# Reading a binder interface on a 4Fe-4S dicluster domain, one mutation at a time

How does a small helical protein hold on to a surface that is greasy in one place, charged in the next, and edged by a loop with exposed backbone? That is the problem posed by our target, the 4Fe-4S dicluster domain-containing protein from Thermoprotei. Proteins of this family use cysteines to hold iron-sulfur clusters. The site offers aromatic and aliphatic side chains, a few acids and an arginine, and backbone groups that can accept or donate hydrogen bonds. A binder must satisfy all of these at once. Every structure and outcome discussed here is a computed estimate, not a measurement, and only experiments could confirm it.

Target sequence: MSGEITNVISKDNGRFRVNIIIDRCKECGLCVYVCPRRVLRISNRINKLGYRTVEPAHIERCIGCRSCEYVCPDFAIFIEVVKK

Starting binder, a 93-residue minibinder: GDYDYYYSEREIAKRYMKNVKERLKTLKDKGFSEEMLLHIFKSWVEQLLYFGLDENAEEFLKVLKEVFKDDPDIADEVIEYYEYFKEEIEKLR

Predicted structure:
């Protein structure tokens, strides 16, 4: 990837940011399954690999537990702490 | 608003493996089926080897044997896959 990445979805709720590297996601749904707050869903966005990427549909619910990051087989999603 | 970050795929993979013991304990506690655990672990092996992070892959396997010592078939199958995939990757290097 170049020094500037335009294929990442990022949303935050003021405390935690969910980042999805669009073209690494393979639509497996594991992150959706493990999220205890139902933050994530499979979107209609088709990436370069032909998969529907996951998106943070309900970012306000995120508690920063990192379960989605821990389970991803494709290293496609990661959580950051946001300071305001 | 929101904005994009710069990302290196290799550095992301290294970040995923930094706390591999805690990650594996968490996955074990989530109660995934053996089939699902093997899917995840084999995918990690592929990604680490593809990025040239062989030392991280070997550390992952070592920790996998430790954390899953009460179910050695999981670690054994992932190690067997590592040896297979490493041979395939060497053909490309």
């Amino acid at each position: 990837m170049s020094g500037e990445i335009t294929n990442v979805i990022s949303k935050d709720n003021g405390r935690f940011r969910v980042n999805i590297i669009i073209d690494r996601c393979k639509e497996c749904g594991l992150c959706v399954y493990v999220c205890p707050r139902r933050v994530l869903r499979i979107s209609n966005r088709i990436n370069k690999l032909g998969y529907r990427t996951v998106e943070p549909a309900h970012i306000e619910r995120c508690i920063g537990c990192r379960s989605c990051e821990y389970v991803c087989p494709d290293f496609a999603i990661f959580i950051e702490v946001v300071k305001k | 608003g929101d904005y994009d970050y710069y990302y290196s795929e290799r550095e992301i993979a290294k970040r995923y493996m930094k706390n591999v013991k805690e990650r594996l304990k968490t996955l074990k506690d989530k109660g995934f089926s053996e089939e699902m655990l093997l899917h995840i672990f084999k995918s990690w092996v592929e990604q680490l080897l593809y990025f040239g992070l062989d030392e991280n892959a070997e550390e992952f396997l070592k920790v996998l044997k430790e954390v899953f010592k009460d179910d050695p078939d999981i670690a054994d199958e992932v190690i067997e896959y590592y040896e297979y995939f490493k041979e395939e990757i060497e053909k490309l290097r």

The starting binder is the first running best. Each mutant changes the running best of its moment, and a mutation is carried forward only if the mutant replaces it.

1. Arg23 sits on the binder's helix 1, where it forms a salt bridge with target Glu69 and lies against target Tyr70. Does Arg23Tyr favour or disfavour binding? It is predicted to disfavour it, by a large margin, and the running best stays. The model no longer places the complex with confidence, so the new side chain's contacts can't be read. A likely reason is charge: tyrosine has no positive group to offer Glu69.

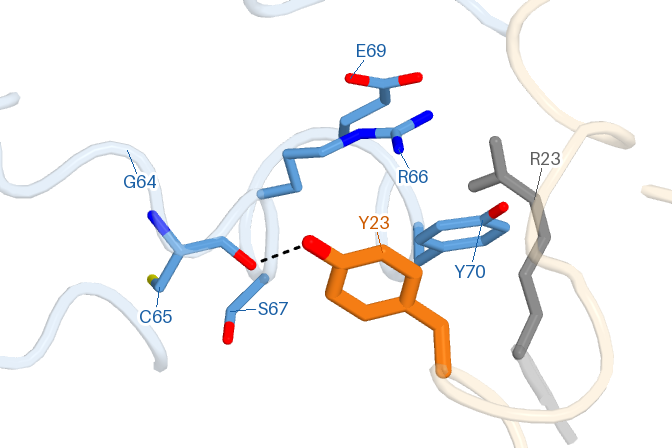
Close-up of Arg23Tyr, with the old side chain in gray, the new one in orange and target residues, including Glu69 and Tyr70, in blue. In every panel, a dashed line is a polar contact in that particular model; the text follows the consensus of the predictions, so the two can differ.

2. Now helix 2, where binder Trp44 hydrogen-bonds to the backbone of target Cys72 and covers Pro73 and Phe75. Is it correct to say that the Trp44Val mutant outperforms the running best? Incorrect; it is predicted to bind far less well, and Trp44 stays. Again no trustworthy pose emerges. Valine is smaller and its side chain cannot hydrogen-bond, so it probably cannot replace what tryptophan does at this loop.

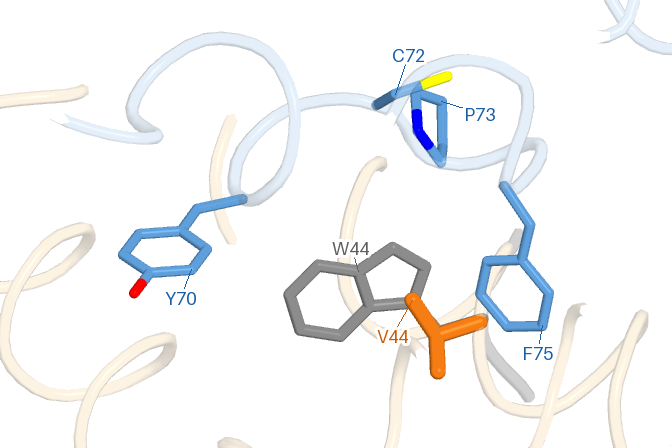
Close-up of Trp44Val, with target residues Tyr70, Cys72, Pro73 and Phe75.

3. Binder Leu48, also on helix 2, has no lasting contact with the target in the running best. True or false: Leu48Phe strengthens binding? False; the computed binding gets weaker, and the mutation is dropped. The old contacts offer no explanation, and the new pose is too uncertain to supply one. The larger aromatic ring may simply be hard to fit here, but that is a guess.

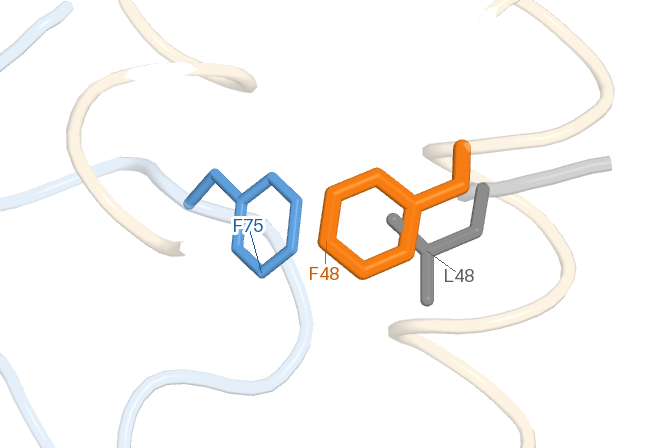
Close-up of Leu48Phe, with target residue Phe75.

4. What if the same position becomes smaller instead? For Leu48Val, is binding tighter, looser or the same? About the same, by prediction, so leucine stays. Val48 does reach target Phe75. Elsewhere, however, binder Glu9 gives up its salt bridge with target Arg24, while gaining a backbone-to-backbone hydrogen bond with Gly3 and contacts with Gly3 and Ile5. These gains and losses may roughly cancel.

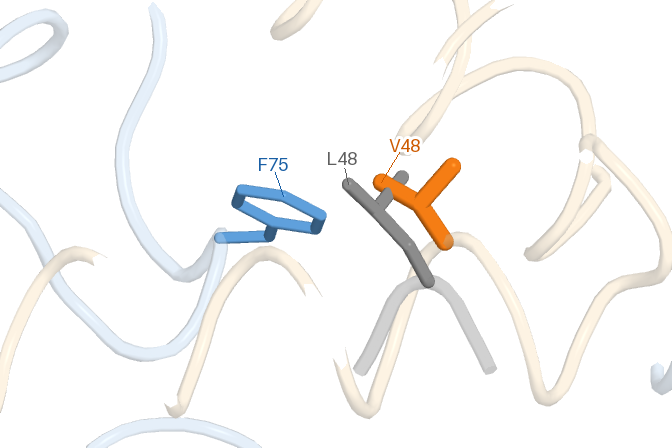
Close-up of Leu48Val, with target residue Phe75.

5. Asp4 lies in the binder's N-terminal loop and only grazes target Ile5 and Val8. Does Asp4Gln damage the interface? No, predicted binding holds at about the same level, and the running best is unchanged. Gln4 is just as peripheral, brushing Asn7 and Val8. Removing a negative charge seems to matter little where contact is this slight.

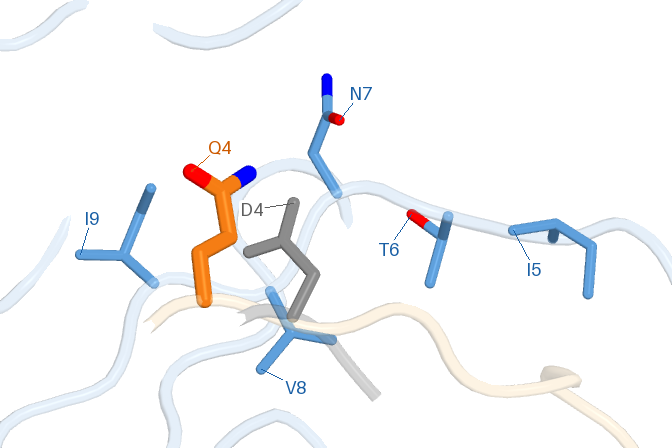
Close-up of Asp4Gln, with target residues including Ile5, Asn7 and Val8.

6. Back on helix 2, binder Gln47 hydrogen-bonds to target Arg24 and rests on Phe75. Does the shorter amide in Gln47Asn favour binding? It does, with a large predicted gain, and this mutant becomes the running best. Asn47 keeps both contacts and adds a hydrogen bond to the backbone of Pro73. Binder Leu48 now meets Phe75 too, though Ser43 loses its own hydrogen bond to the Pro73 backbone. The shorter side chain probably suits this spot because it stays polar while serving two partners.

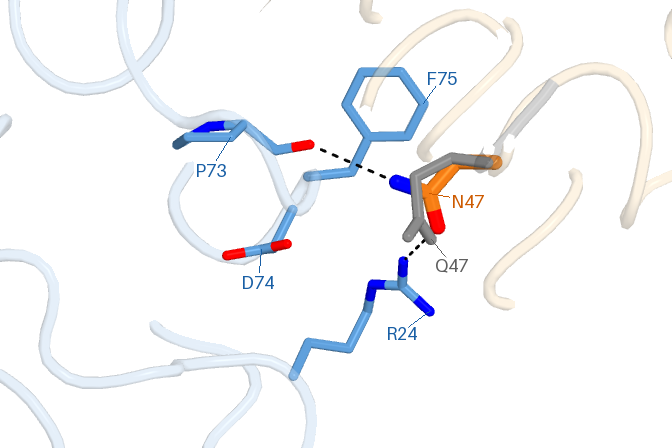
Close-up of Gln47Asn, with target residues Arg24, Pro73, Asp74 and Phe75.

7. With Asn47 in place, look at Ala13 on helix 1, a small residue against target Phe75. More grease on an aromatic ring sounds appealing, so does the Ala13Leu mutant outperform the running best? No; it is predicted to fall far behind, and alanine stays. Leu13 still touches Phe75, but binder Glu9 and Phe51 both lose their contact with target Arg24. The extra bulk probably disturbs the neighbouring fit.

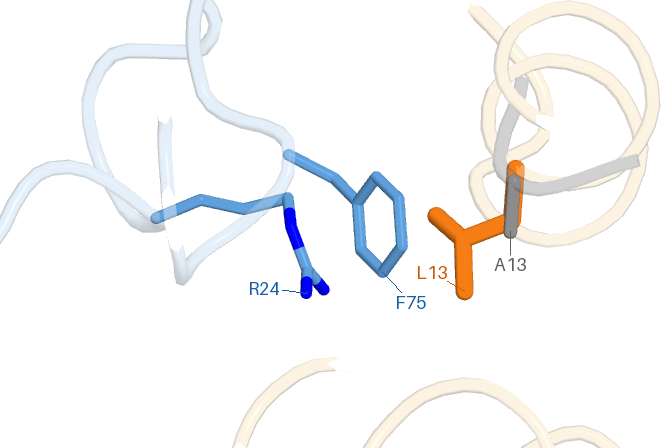
Close-up of Ala13Leu, with target residues Arg24 and Phe75.

8. Binder Glu22, on helix 1, hydrogen-bonds to target Tyr70. True or false: reversing its charge with Glu22Lys strengthens binding? False; predicted binding is essentially unchanged, and Glu22 remains. Lys22 hardly reaches Tyr70, so a visible hydrogen bond disappears at no clear cost. That bond probably contributes little.

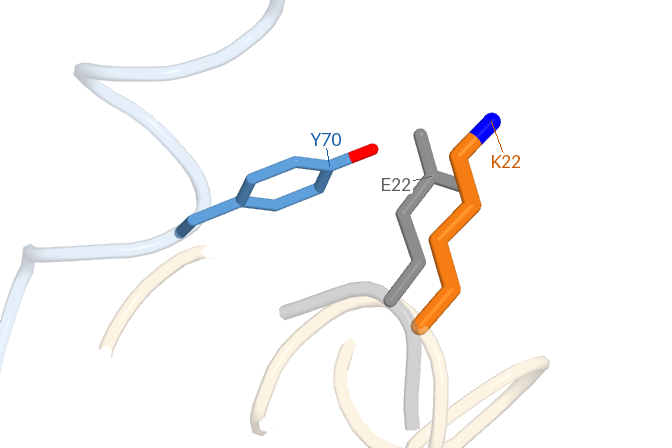
Close-up of Glu22Lys, with target residue Tyr70.

9. Tyr16, at the middle of helix 1's contact surface, lies against target Glu69 and Phe75 and hydrogen-bonds to the backbone of Ile77. Tyr16Asp: tighter, looser or the same? Much looser, according to the prediction, and the mutation is not kept. No confident placement of the complex survives. An acid here would bring negative charge towards Glu69 and a charged group towards the greasy Phe75, a plausible source of the trouble.

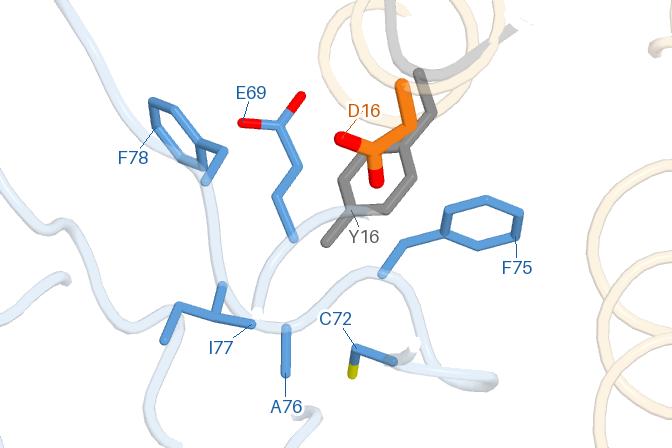
Close-up of Tyr16Asp, with target residues including Glu69, Phe75 and Ile77.

10. Ser8, in the loop just before helix 1, skims target Glu4 and Ile5. Would Ser8His damage the interface? Probably not; predicted binding is about level, and serine stays. His8 makes equally light contact, now with Gly3 as well. Other binder residues gain more: Tyr7 touches Val8, Arg15 forms a salt bridge with Glu80, and Ser43 hydrogen-bonds to the Pro73 backbone. Why these bring no predicted improvement, the contacts don't tell us.

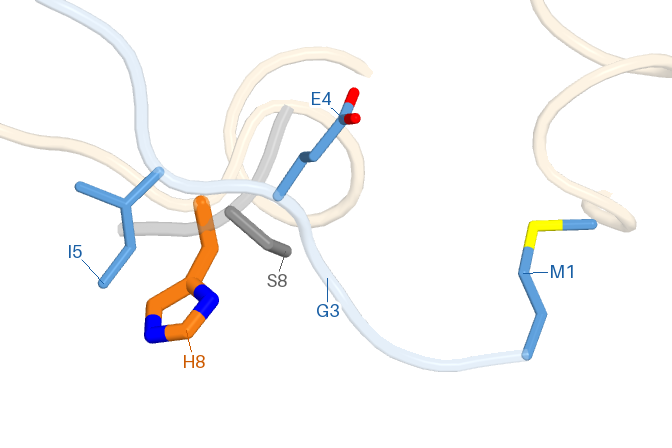
Close-up of Ser8His, with target residues including Gly3, Glu4 and Ile5.

11. Tyr3, near the start of the binder's loop, has no steady partner on the target. Does Tyr3Lys favour or disfavour binding? Neither, as far as the model can tell, and the running best stands. Lys3 finds no partner either. Binder Tyr6 picks up target Glu4 and Tyr16 picks up Cys72, without a predicted benefit. A side chain that touches nothing has little to lose.

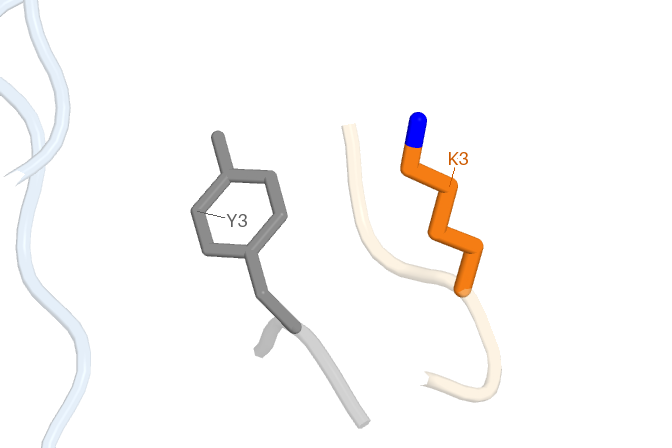
Close-up of Tyr3Lys, with the old binder laid onto the new pose; no target residue is close enough to be drawn.

12. Ile12, on helix 1, nestles against target Ile21 and Phe78. Is it correct to say that the Ile12Arg mutant binds better than the running best? Incorrect; it is predicted to be far worse, and isoleucine stays. The model finds no reliable pose. Putting a positive charge where a greasy side chain met greasy partners is the likely fault.

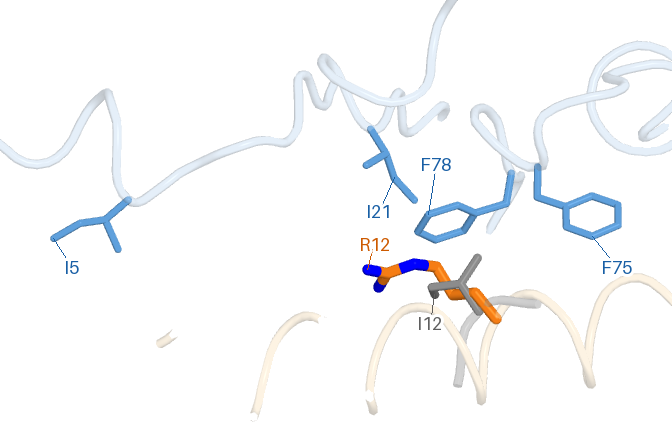
Close-up of Ile12Arg, with target residues Ile5, Ile21, Phe75 and Phe78.

13. Return to Tyr3, this time with a small polar replacement. True or false: Tyr3Ser strengthens binding? False; the predicted binding barely differs, and tyrosine stays. Ser3 is as free of the target as Tyr3. Binder Arg23 loses its packing against Glu69, yet no clear penalty follows.

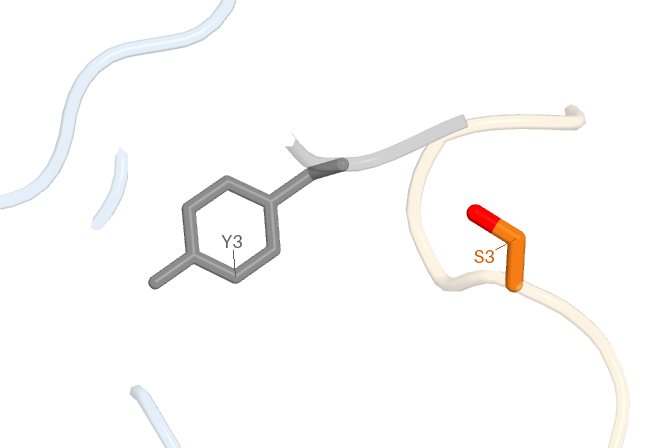
Close-up of Tyr3Ser, with the old binder laid onto the new pose; no target residue is close enough to be drawn.

14. Trp44 still hydrogen-bonds to the Cys72 backbone and covers Pro73 and Phe75. Leucine is larger than valine, so what is the verdict on Trp44Leu: tighter, looser or the same? Much looser, by prediction, and tryptophan stays. Confidence in the pose is lost once more. Like valine, leucine has no side-chain group for a hydrogen bond, which may be the shared weakness.

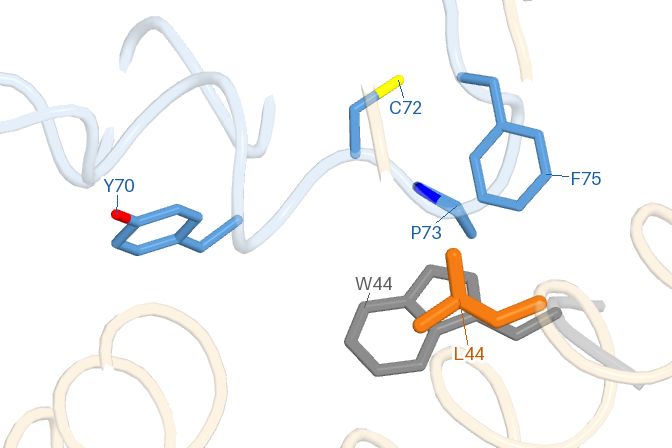
Close-up of Trp44Leu, with target residues Tyr70, Cys72, Pro73 and Phe75.

15. Suppose Tyr16 is cut back almost to nothing. Does Tyr16Ala damage the interface? No, it is predicted to improve binding, and this mutant, carrying Asn47 and Ala16, is the new running best. Ala16 keeps Phe75 but gives up Glu69 and the hydrogen bond to the Ile77 backbone. Arg23 also loses its packing on Glu69. In exchange, binder Ile40 meets Pro73, and Ser43 hydrogen-bonds to Asp74 and to the Pro73 backbone. The smaller side chain may let helix 2 meet the loop more fully.

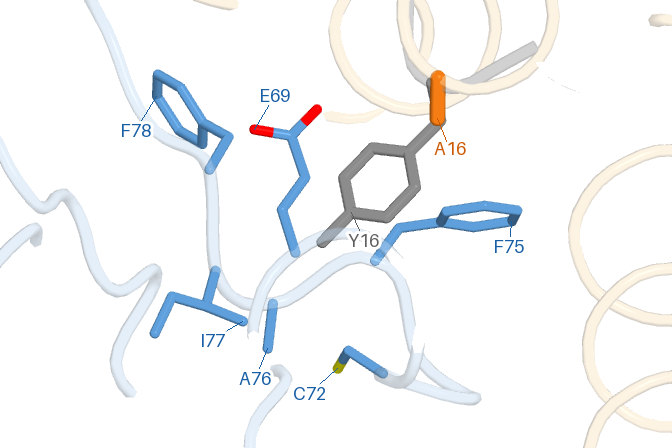
Close-up of Tyr16Ala, with target residues including Glu69, Phe75 and Ile77.

16. Leu48 now rests on target Phe75. Does Leu48Ile, a change of shape but hardly of size, favour or disfavour binding? It is predicted to disfavour it, and leucine stays. Ile48 touches Phe75 just as Leu48 does, so the contacts leave this loss unexplained.

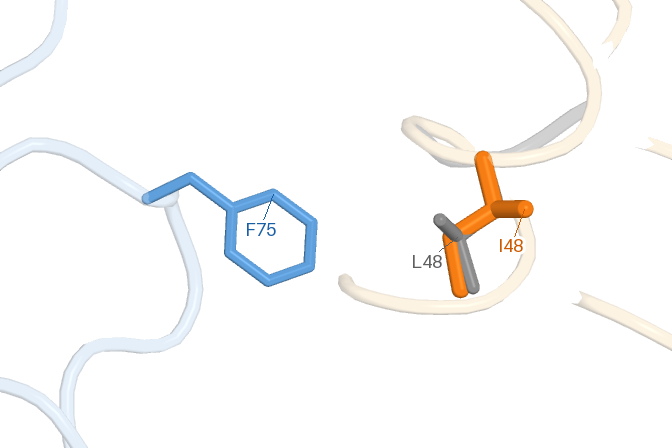
Close-up of Leu48Ile, with target residue Phe75.

17. One more question for Trp44: does the Trp44Gln mutant, with a polar amide, outperform the running best? Correct; it is predicted to bind better, and it becomes the running best. Gln44 retains the hydrogen bond to the Cys72 backbone and the contacts with Pro73 and Phe75, and adds a hydrogen bond to the Tyr70 backbone. Around it, Leu27 gains Tyr70, Lys30 gains a hydrogen bond to Ser67, and Ile40 trades Pro73 for Val71. Arg23 loses its salt bridge with Glu69 and its hydrogen bond to that residue's backbone. Side-chain hydrogen bonding, absent in valine and leucine, probably helps glutamine here.

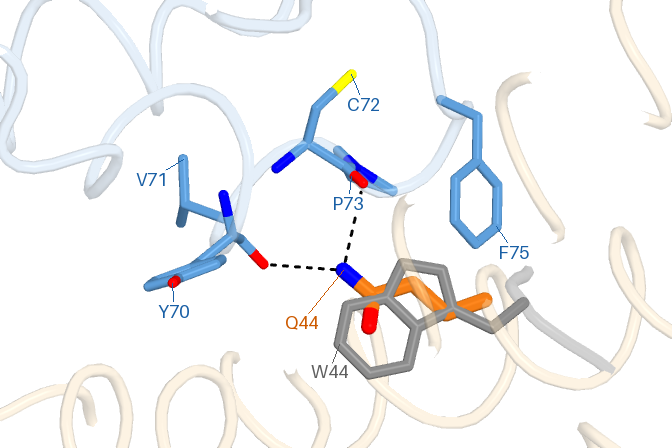
Close-up of Trp44Gln, with target residues Tyr70, Val71, Cys72, Pro73 and Phe75.

The overall best is therefore the last mutant, which carries Gln47Asn, Tyr16Ala and Trp44Gln and is predicted to bind far better than the starting binder.

Final binder: GDYDYYYSEREIAKRAMKNVKERLKTLKDKGFSEEMLLHIFKSQVENLLYFGLDENAEEFLKVLKEVFKDDPDIADEVIEYYEYFKEEIEKLR

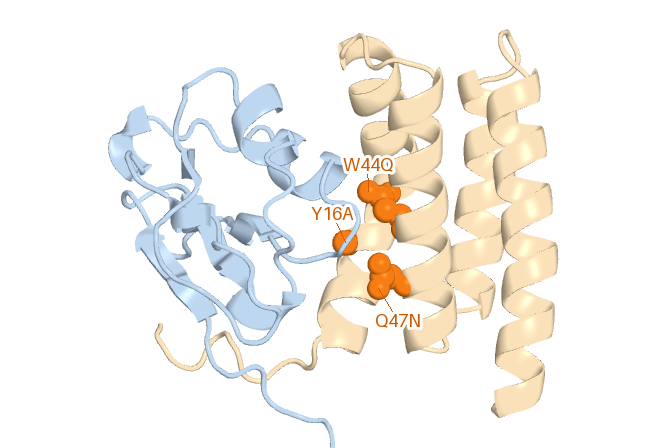
The whole final complex, with the target in pale blue, the binder in pale orange, and the side chains that differ from the start as orange spheres.

What, then, does this target want from a binder? Around target Cys72 and Pro73, the predictions favour polar side chains on helix 2 that reach backbone while still covering Phe75. Asn47 and Gln44 both do this. Purely aliphatic side chains at position 44 fare badly, though glutamine was tried only after the other two mutations were in place.

Against Phe75, helix 1 seems to want small residues: alanine at 13 and at 16. Leucine at 13 and aspartate at 16 are both predicted to be costly. Ile12 should stay greasy, since it faces target Ile5 and Phe78 in the final model, and arginine there does poorly. At position 48, leucine is the safest choice: phenylalanine and isoleucine look worse, while valine looked level, but only in the starting binder.

Position 23 appears to need arginine rather than tyrosine. Yet its salt bridge with Glu69 is not indispensable, because the final binder lacks it and Arg23 hydrogen-bonds to the Tyr70 backbone instead. Positions 3, 4, 8 and 22 tolerate the changes tried, so they look like poor places to seek large gains.

The broader lesson is to judge a mutation by the whole interface. The predictions favour small or polar side chains that let their neighbours settle, and they warn against added bulk at 13, misplaced charge at 12 and 16, and the loss of hydrogen-bonding ability at 44.